Mutational analysis of a minibinder against an SRPBCC domain-containing protein

The target was an SRPBCC domain-containing protein from Actinacidiphila.

Target sequence: MTSDNSYTKTLSLAATREEVFAALTDPDQVTAWWSAKSTTGSGETGGELQITFGTEEQPTVMRVLAAHRPDVVVWEVTSSPLIPDWEGTRPTFTMTTTDGGCRLDFTHHGLVPTLECFELCNVDWRRFLVRLGAHAEQHG

Starting binder sequence: MELEELKKEFEKLVKKIEYLYKEAIKRNNKKGLKDYEKALRYFRYIVIRFDGNPEAYKVAIKLFRKFVKRLEKYLKNQ

This is the structural model for those sequences.
């Protein structure tokens, strides 16, 4: 699936690809960098992550379409109680080794400027991708 | 605009949306009721994820002004 206007962000990180991959596939690490209340399930290919934010009883649910260690993680949002526009979209993380550590290329396929949530989600992802990077760098 | 002023402006918009929701209920306006459900989800998202974030409140105000205008339109077109 390809979308011309999907949200993208690139970060240069001191963490290795393996450290970023772990941050995306370990439920406890997802909880930490995303400031969730809890995350359960499996971050491996074919698994499902259930991420609970704040006081919400219903989790945001990510089906893990691909977790190809150490360089690709693809989620599909199957349930998004807080942001219904996310349902069916695909947060996609690609990690490439660099001299300083890792380049993270993030694309949220389907998160496009015509969605009502786009500007708010832009603020959200800018903040939390930085936290993901900082988390991975500290756990390396 | 300071964070407190942004919060006050956002709260005014939320109160206006709640008023328009009550009007949608009285008129059984399906578009208005559905649009309120969407606004309520964004309200929870903002409160849960963005408390204390001025940039997020500026974006939230812009979004909620859009909800107010759309709810008013739905009620007028009934």
């Amino acid at each position: 699936m390809t979308s011309d206007n999907s949200y993208t962000k690139t970060l240069s990180l001191a963490a290795t690809r393996e450290e970023v991959f772990a941050a995306l596939t370990d439920p406890d690490q997802v909880t930490a960098w995303w400031s969730a209340k809890s995350t359960t399930g499996s971050g491996e290919t074919g698994g499902e992550l259930q991420i609970t934010f704040g006081t919400e009883e219903q989790p945001t649910v990510m089906r893990v379409l691909a977790a190809h260690r150490p360089d690709v993680v693809v989620w599909e949002v199957t349930s998004s109680p807080l942001i219904p526009d996310w349902e069916g979209t695909r947060p996609t993380f690609t990690m490439t080794t660099t001299d300083g550590g890792c380049r993270l290329d993030f694309t949220h396929h389907g998160l496009v400027p015509t969605l009502e949530c786009f500007e708010l989600c832009n603020v959200d992802w800018r903040r939390f991708l930085v936290r993901l990077g900082a988390h991975a760098e500290q756990h390396g | 605009m300071e964070l407190e002023e942004l919060k006050k402006e956002f709260e005014k918009l939320v109160k206006k949306i709640e008023y328009l929701y009550k009007e949608a209920i009285k008129r059984n306006n399906k578009k208005g009721l559905k649009d309120y459900e969407k606004a309520l989800r964004y309200f929870r998202y903002i409160v849960i994820r963005f408390d204390g974030n001025p940039e997020a409140y500026k974006v939230a105000i812009k979004l909620f002004r859009k909800f107010v205008k759309r709810l008013e339109k739905y009620l007028k077109n009934q």

All structures and binding outcomes described here were predicted by computation, and none was measured.

The first variant, Ala56Thr/Val59Ala, was superior to the starting binder by the score. Both positions lie in helix 3. Ala56 had only grazed target Leu120 and Val123, whereas threonine's hydroxyl allowed a hydrogen bond to target Arg127. The smaller Ala59 still packed against target Glu119 and Leu120. Neither mutation could be credited alone, and both entered the parent sequence.

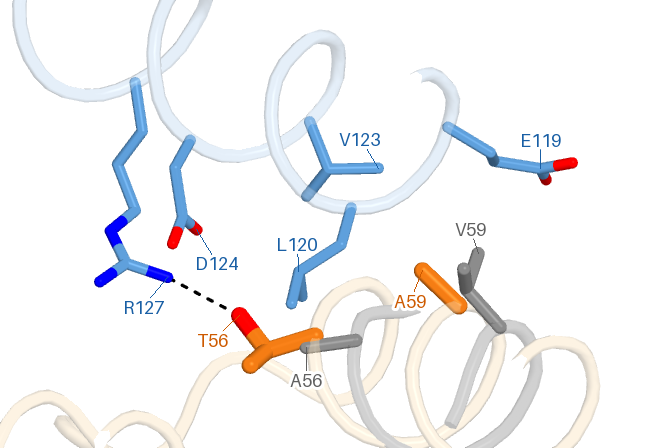
Ala56Thr and Val59Ala beside target Glu119, Leu120, Val123 and Arg127, with old side chains gray, new ones orange and target residues blue. The close-ups each come from a single predicted structure, whose polar contacts are dashed; a bond that most other predictions lack is treated as absent in the text.

Tyr42Phe/Asp51Glu came out behind the parent sequence in the prediction. In helix 2, Tyr42 had rested on target Ile83, Pro84 and Cys117 and hydrogen-bonded to Asp85. Phenylalanine, lacking the hydroxyl, kept only Cys117. In the binder's loop, Glu51 lost aspartate's salt bridges to target Arg127 and Arg131 despite carrying the same charge.

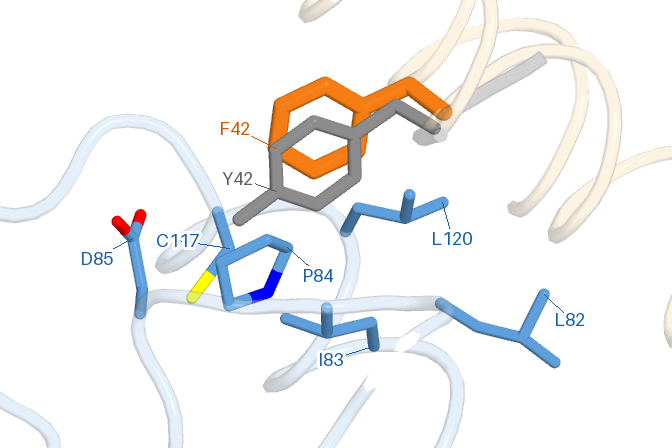
Tyr42Phe with target Ile83, Pro84, Asp85 and Cys117.

Arg49Asn/Ala60Glu finished about level with the parent sequence, which was retained. Arg49, in helix 2, had hydrogen-bonded to the backbone of target Trp34 and Ser35 and lain against Phe53 and Phe128. The shorter asparagine reached only Phe128, while Glu60 scarcely met the target. The arginine's hydrogen bonds therefore appeared dispensable, although new contacts elsewhere may have compensated.

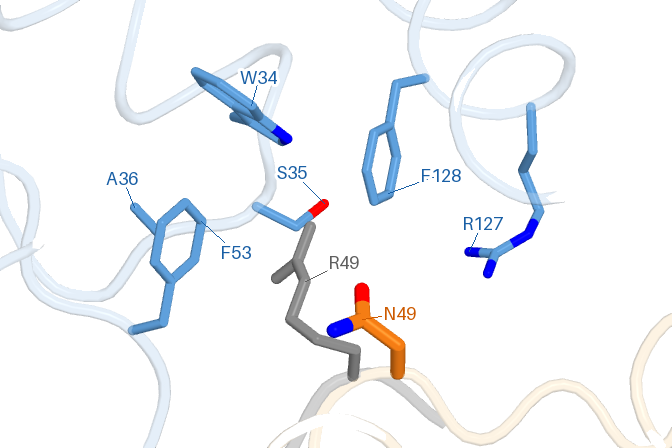
Arg49Asn with target Trp34, Ser35, Phe53 and Phe128.

Tyr42Trp/Ala59Gly was far inferior by the score. Tryptophan packed on target Ile83, Cys117 and Leu120 but gave up tyrosine's contacts with Pro84 and Asp85, and binder Lys38 lost the same partners. Gly59, without a side chain, retained little of alanine's packing and may also have destabilized helix 3.

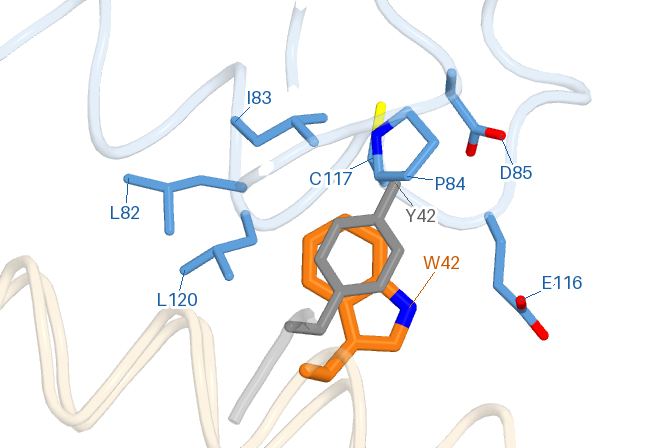
Tyr42Trp with target Ile83, Pro84, Asp85, Cys117 and Leu120.

Arg41Gln/Tyr45Pro fell far behind in the prediction, and the binder could not be placed reliably. Arg41 had formed a salt bridge with target Glu87 and hydrogen bonds to the backbone of Ser80 and Pro81. Tyr45 had packed among target Leu82, Ile83 and Leu120 and hydrogen-bonded to Asp124. Proline probably both removed this anchor and distorted helix 2.

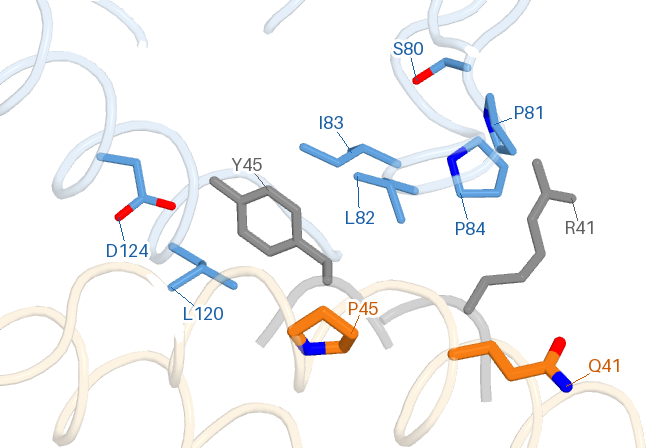
Arg41Gln and Tyr45Pro with target Ser80, Pro81, Leu82, Ile83, Leu120 and Asp124.

With Lys38Gln/Asn53Asp, the binder was inferior to the parent sequence by the score. Neutral glutamine in helix 2 could not maintain lysine's salt bridges to target Asp85 and Glu116, and binder Arg41 lost its link to target Glu87. Asp53, in the loop, added a salt bridge to target Arg127, apparently too little to offset these losses.

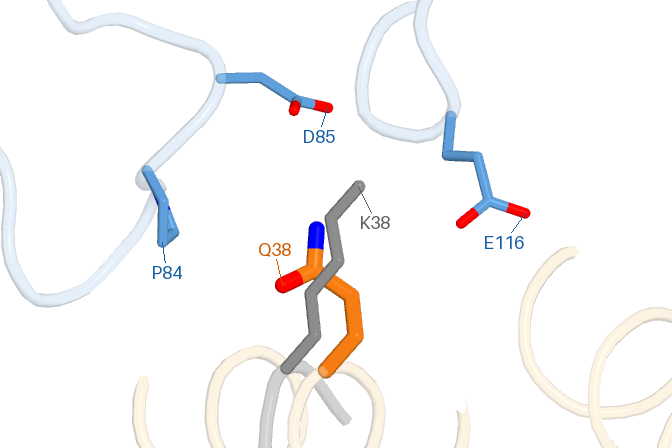
Lys38Gln with target Pro84, Asp85 and Glu116.

Tyr42Phe/Tyr45Arg came out far behind. Phe42 touched target Cys117 and Leu120 but again made no bond to Asp85. Arg45 kept tyrosine's hydrophobic neighbors and formed a salt bridge with target Asp124, though a flexible, charged chain may fill this largely nonpolar site less well than a ring.

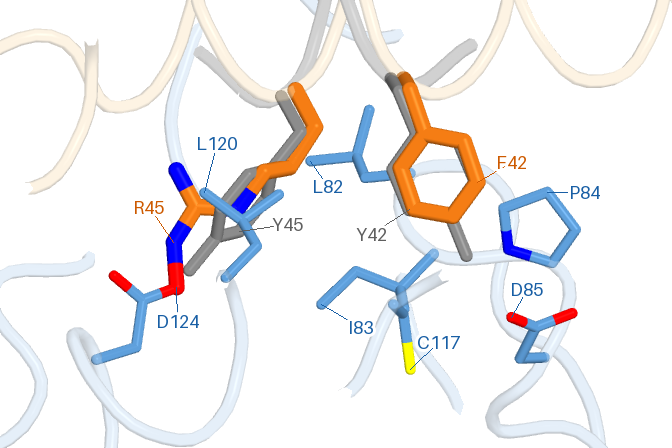
Tyr42Phe and Tyr45Arg with target Leu82, Ile83, Asp85, Leu120 and Asp124.

By the score, Tyr42Trp/Phe67Leu was far inferior. Trp42 again lacked tyrosine's contacts with target Pro84 and Asp85, while Leu67 in helix 3 only brushed target Glu116, against which phenylalanine had packed. The repeated pattern suggested that the larger indole suited position 42 poorly.

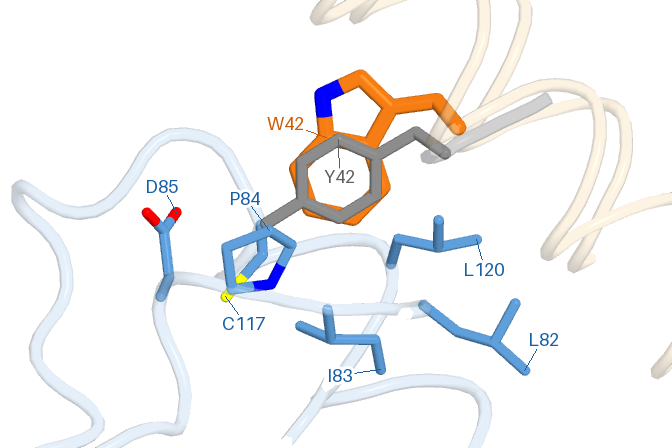
Tyr42Trp with target Ile83, Pro84, Asp85 and Leu120.

The prediction put Ile46Tyr/Thr56Ile far behind the parent sequence. Ile46 in helix 2 had packed against target Leu120, but the bulkier tyrosine found no stable partner. Ile56 lay against target Val123 and Arg127 without the hydroxyl needed for threonine's hydrogen bond.

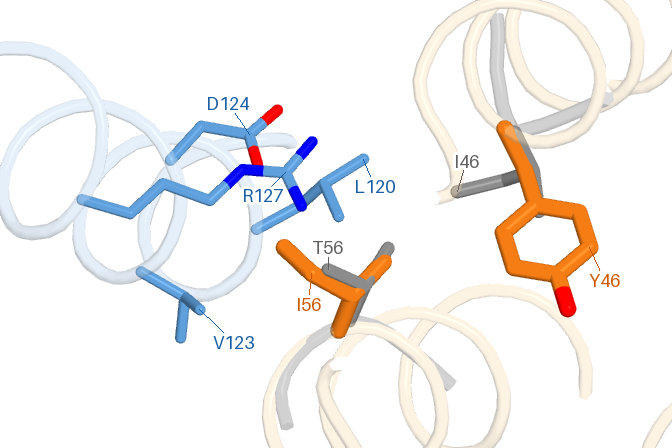
Ile46Tyr and Thr56Ile with target Leu120, Val123 and Arg127.

Asn53Leu/Ala59Arg was also far inferior by the score. Leu53 lost asparagine's contact with target Arg127. Arg59 gained a salt bridge to target Glu119 and packing on Val123, but binder Lys38, Arg41 and Tyr45 all shed contacts. A long side chain in place of alanine may have shifted the binder on the target.

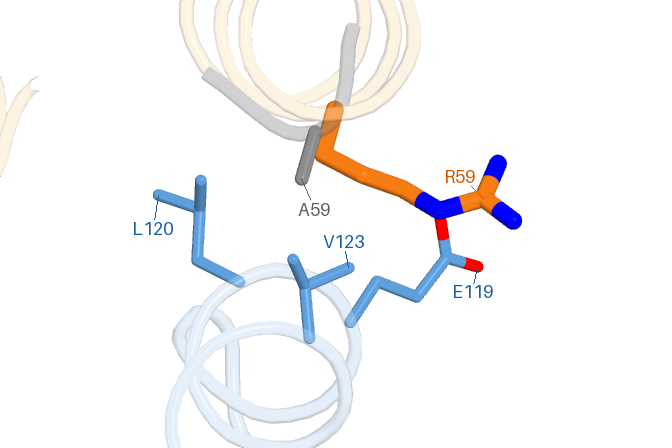
Ala59Arg with target Glu119, Leu120 and Val123.

Tyr45Phe/Arg49Tyr came out behind in the prediction. Phe45 preserved the packing but lost the hydrogen bond to target Asp124, pointing to a role for the hydroxyl. Tyr49 kept arginine's contacts with target Trp34, Phe53 and Phe128, though not Ser35, and binder Asp51 lost its salt bridge to target Arg131.

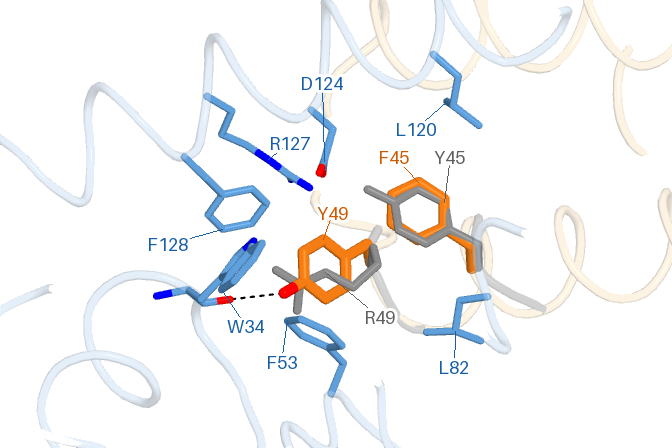
Tyr45Phe and Arg49Tyr with target Trp34, Phe53, Asp124 and Phe128.

Arg49Met/Lys62Asn came out ahead in the prediction. Methionine gave up arginine's bonds to target Trp34 and Ser35 but still packed on Phe53 and Phe128, and its backbone hydrogen-bonded to Arg127. A flexible, nonpolar chain plausibly suited these aromatic rings. In helix 3, Asn62 replaced lysine's salt bridge to target Glu119 with a hydrogen bond, while binder Arg44 gained a salt bridge to target Glu56. The mutations were not tested separately, and both joined the parent sequence.

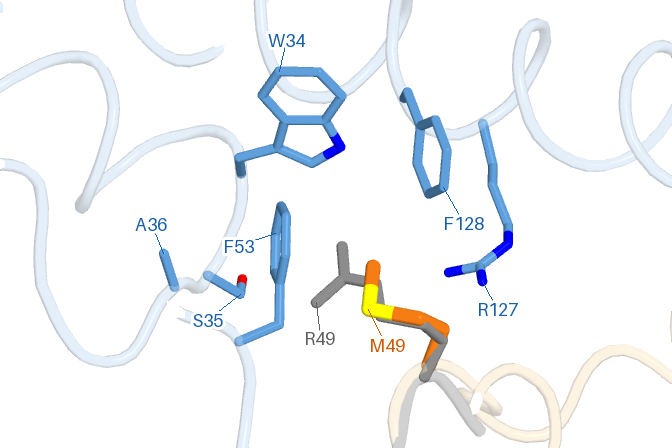
Arg49Met with target Trp34, Ser35, Phe53, Arg127 and Phe128.

Lys38Arg/Arg41Gln was roughly equal to this new parent sequence by the score and was not carried forward. Arg38 maintained the salt bridges to target Asp85 and Glu116. Gln41 lost target Glu87 and Ser80 but still contacted Pro81 and Pro84. This tolerance implicated proline in the earlier decline of Arg41Gln/Tyr45Pro.

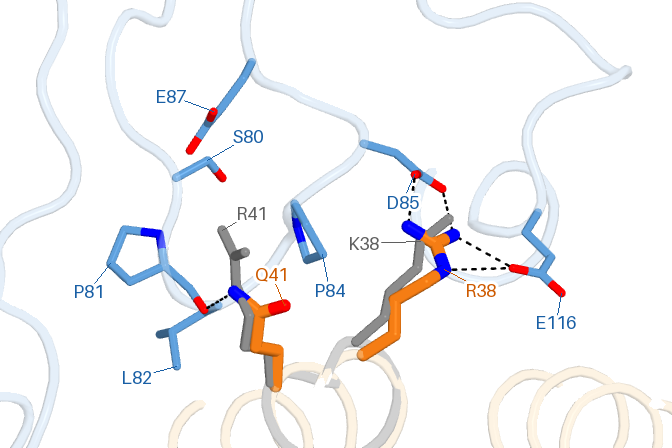
Lys38Arg and Arg41Gln with target Pro81, Pro84, Asp85, Glu87 and Glu116.

Tyr42Trp/Asn62His trailed far behind in the prediction. His62 reproduced asparagine's contacts with target Glu119, making tryptophan the likelier cause. Trp42 once more lacked the hydrogen bonding to target Asp85, and binder Lys38 lost its salt bridges.

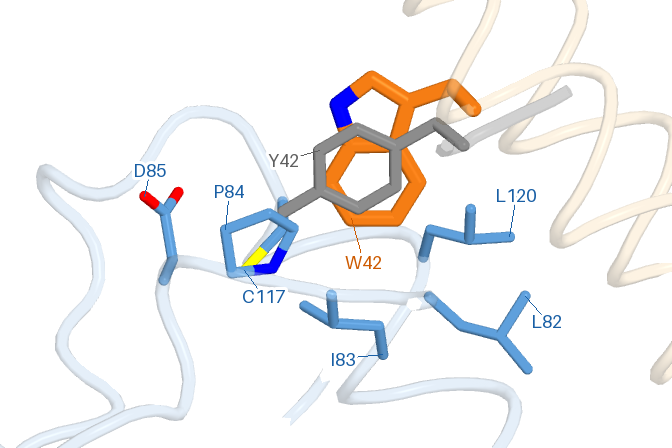
Tyr42Trp with target Ile83, Pro84, Asp85 and Cys117.

Tyr45Met/Leu63Lys proved far inferior by the score, with no dependable binding arrangement predicted. Methionine offered neither the ring that had packed on target Leu82, Ile83 and Leu120 nor the hydroxyl for Asp124. Lys63 placed a charge in helix 3 where leucine had rested against target Glu116. Either change could have been responsible.

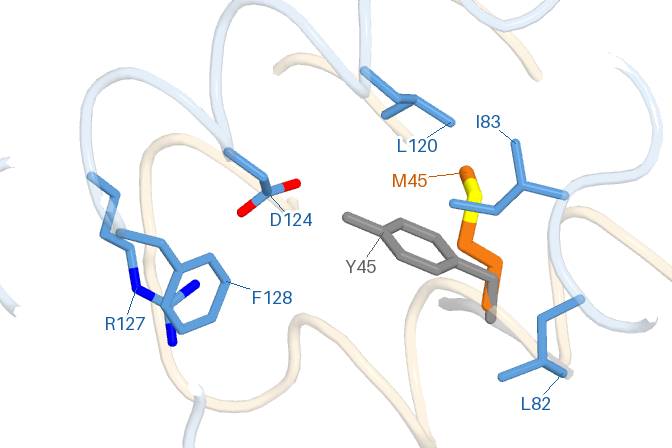
Tyr45Met with target Leu82, Ile83, Leu120 and Asp124.

For Tyr42Glu/Lys66Arg, the prediction was far behind that of the parent sequence. Glu42 lost tyrosine's packing and brought a negative charge near target Asp85, probably replacing hydrogen bonding with repulsion. Arg66 in helix 3 bonded to the backbone of target Glu116, which lysine had hardly reached, without rescuing the variant.

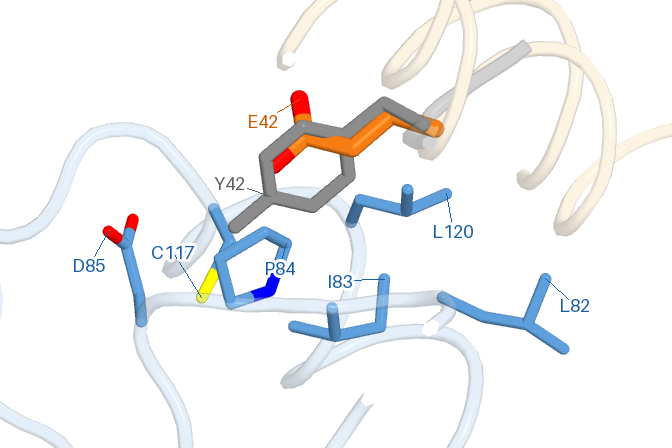
Tyr42Glu with target Ile83, Pro84, Asp85 and Leu120.

Asn53Ala/Leu63Ile was far inferior by the score. Ala53 lost asparagine's marginal contacts with target Val123 and Arg127, while Ile63 kept Glu116 and added Leu120. Binder Lys38 and Arg41 lost some contacts, but the small changes at the mutated sites did not explain so large a decline.

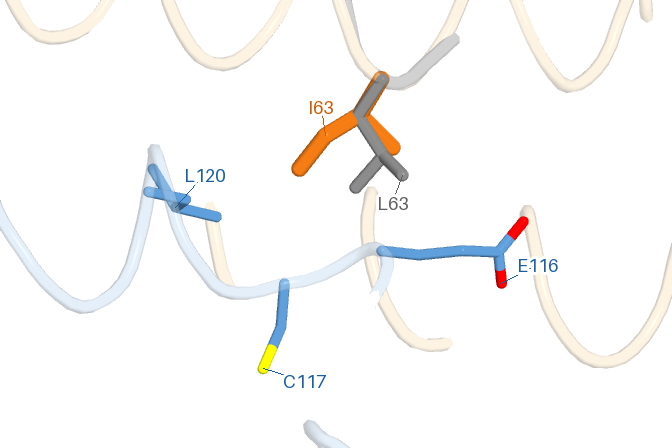
Leu63Ile with target Glu116, Cys117 and Leu120.

The best design overall carried Arg49Met/Ala56Thr/Val59Ala/Lys62Asn. It came out far ahead of the starting binder in the prediction, with a confidently modelled interface.

Final binder sequence: MELEELKKEFEKLVKKIEYLYKEAIKRNNKKGLKDYEKALRYFRYIVIMFDGNPETYKAAINLFRKFVKRLEKYLKNQ

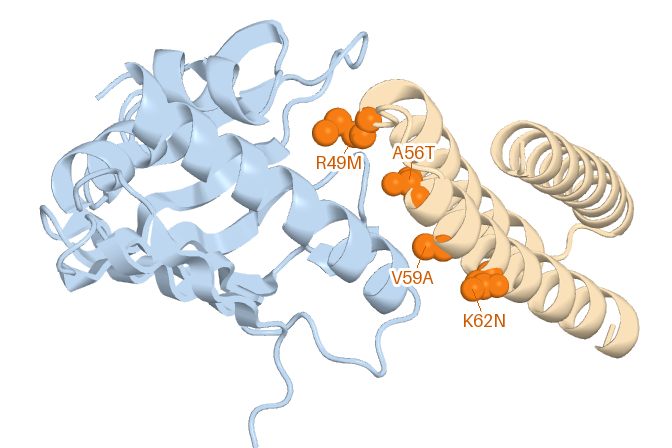
The final complex, with the target pale blue, the binder pale orange and side chains that differ from the start as orange spheres.

The predictions favored an interface built on binder Tyr42 and Tyr45, whose rings packed on the patch around target Ile83 and Leu120 while their hydroxyls reached Asp85 and Asp124. Every variant replacing either tyrosine came out behind, although each carried a second mutation. Binder Ile46 and Ile48 extended the nonpolar surface, and methionine at 49 fitted against target Phe53 and Phe128.

Around this core, the predictions favored a positive residue at binder position 38 for target Asp85 and Glu116, and aspartate at 51 for target Arg127, while position 41 tolerated arginine or glutamine. The preferred helix 3 had a small hydroxyl-bearing residue at 56, alanine at 59, asparagine at 62 and leucine at 63, with Asn53 retained in the preceding loop. The changes to avoid, on these predictions, were tryptophan, phenylalanine or an acid at 42, proline within helix 2, a bulky ring at 46, and glycine or arginine at 59.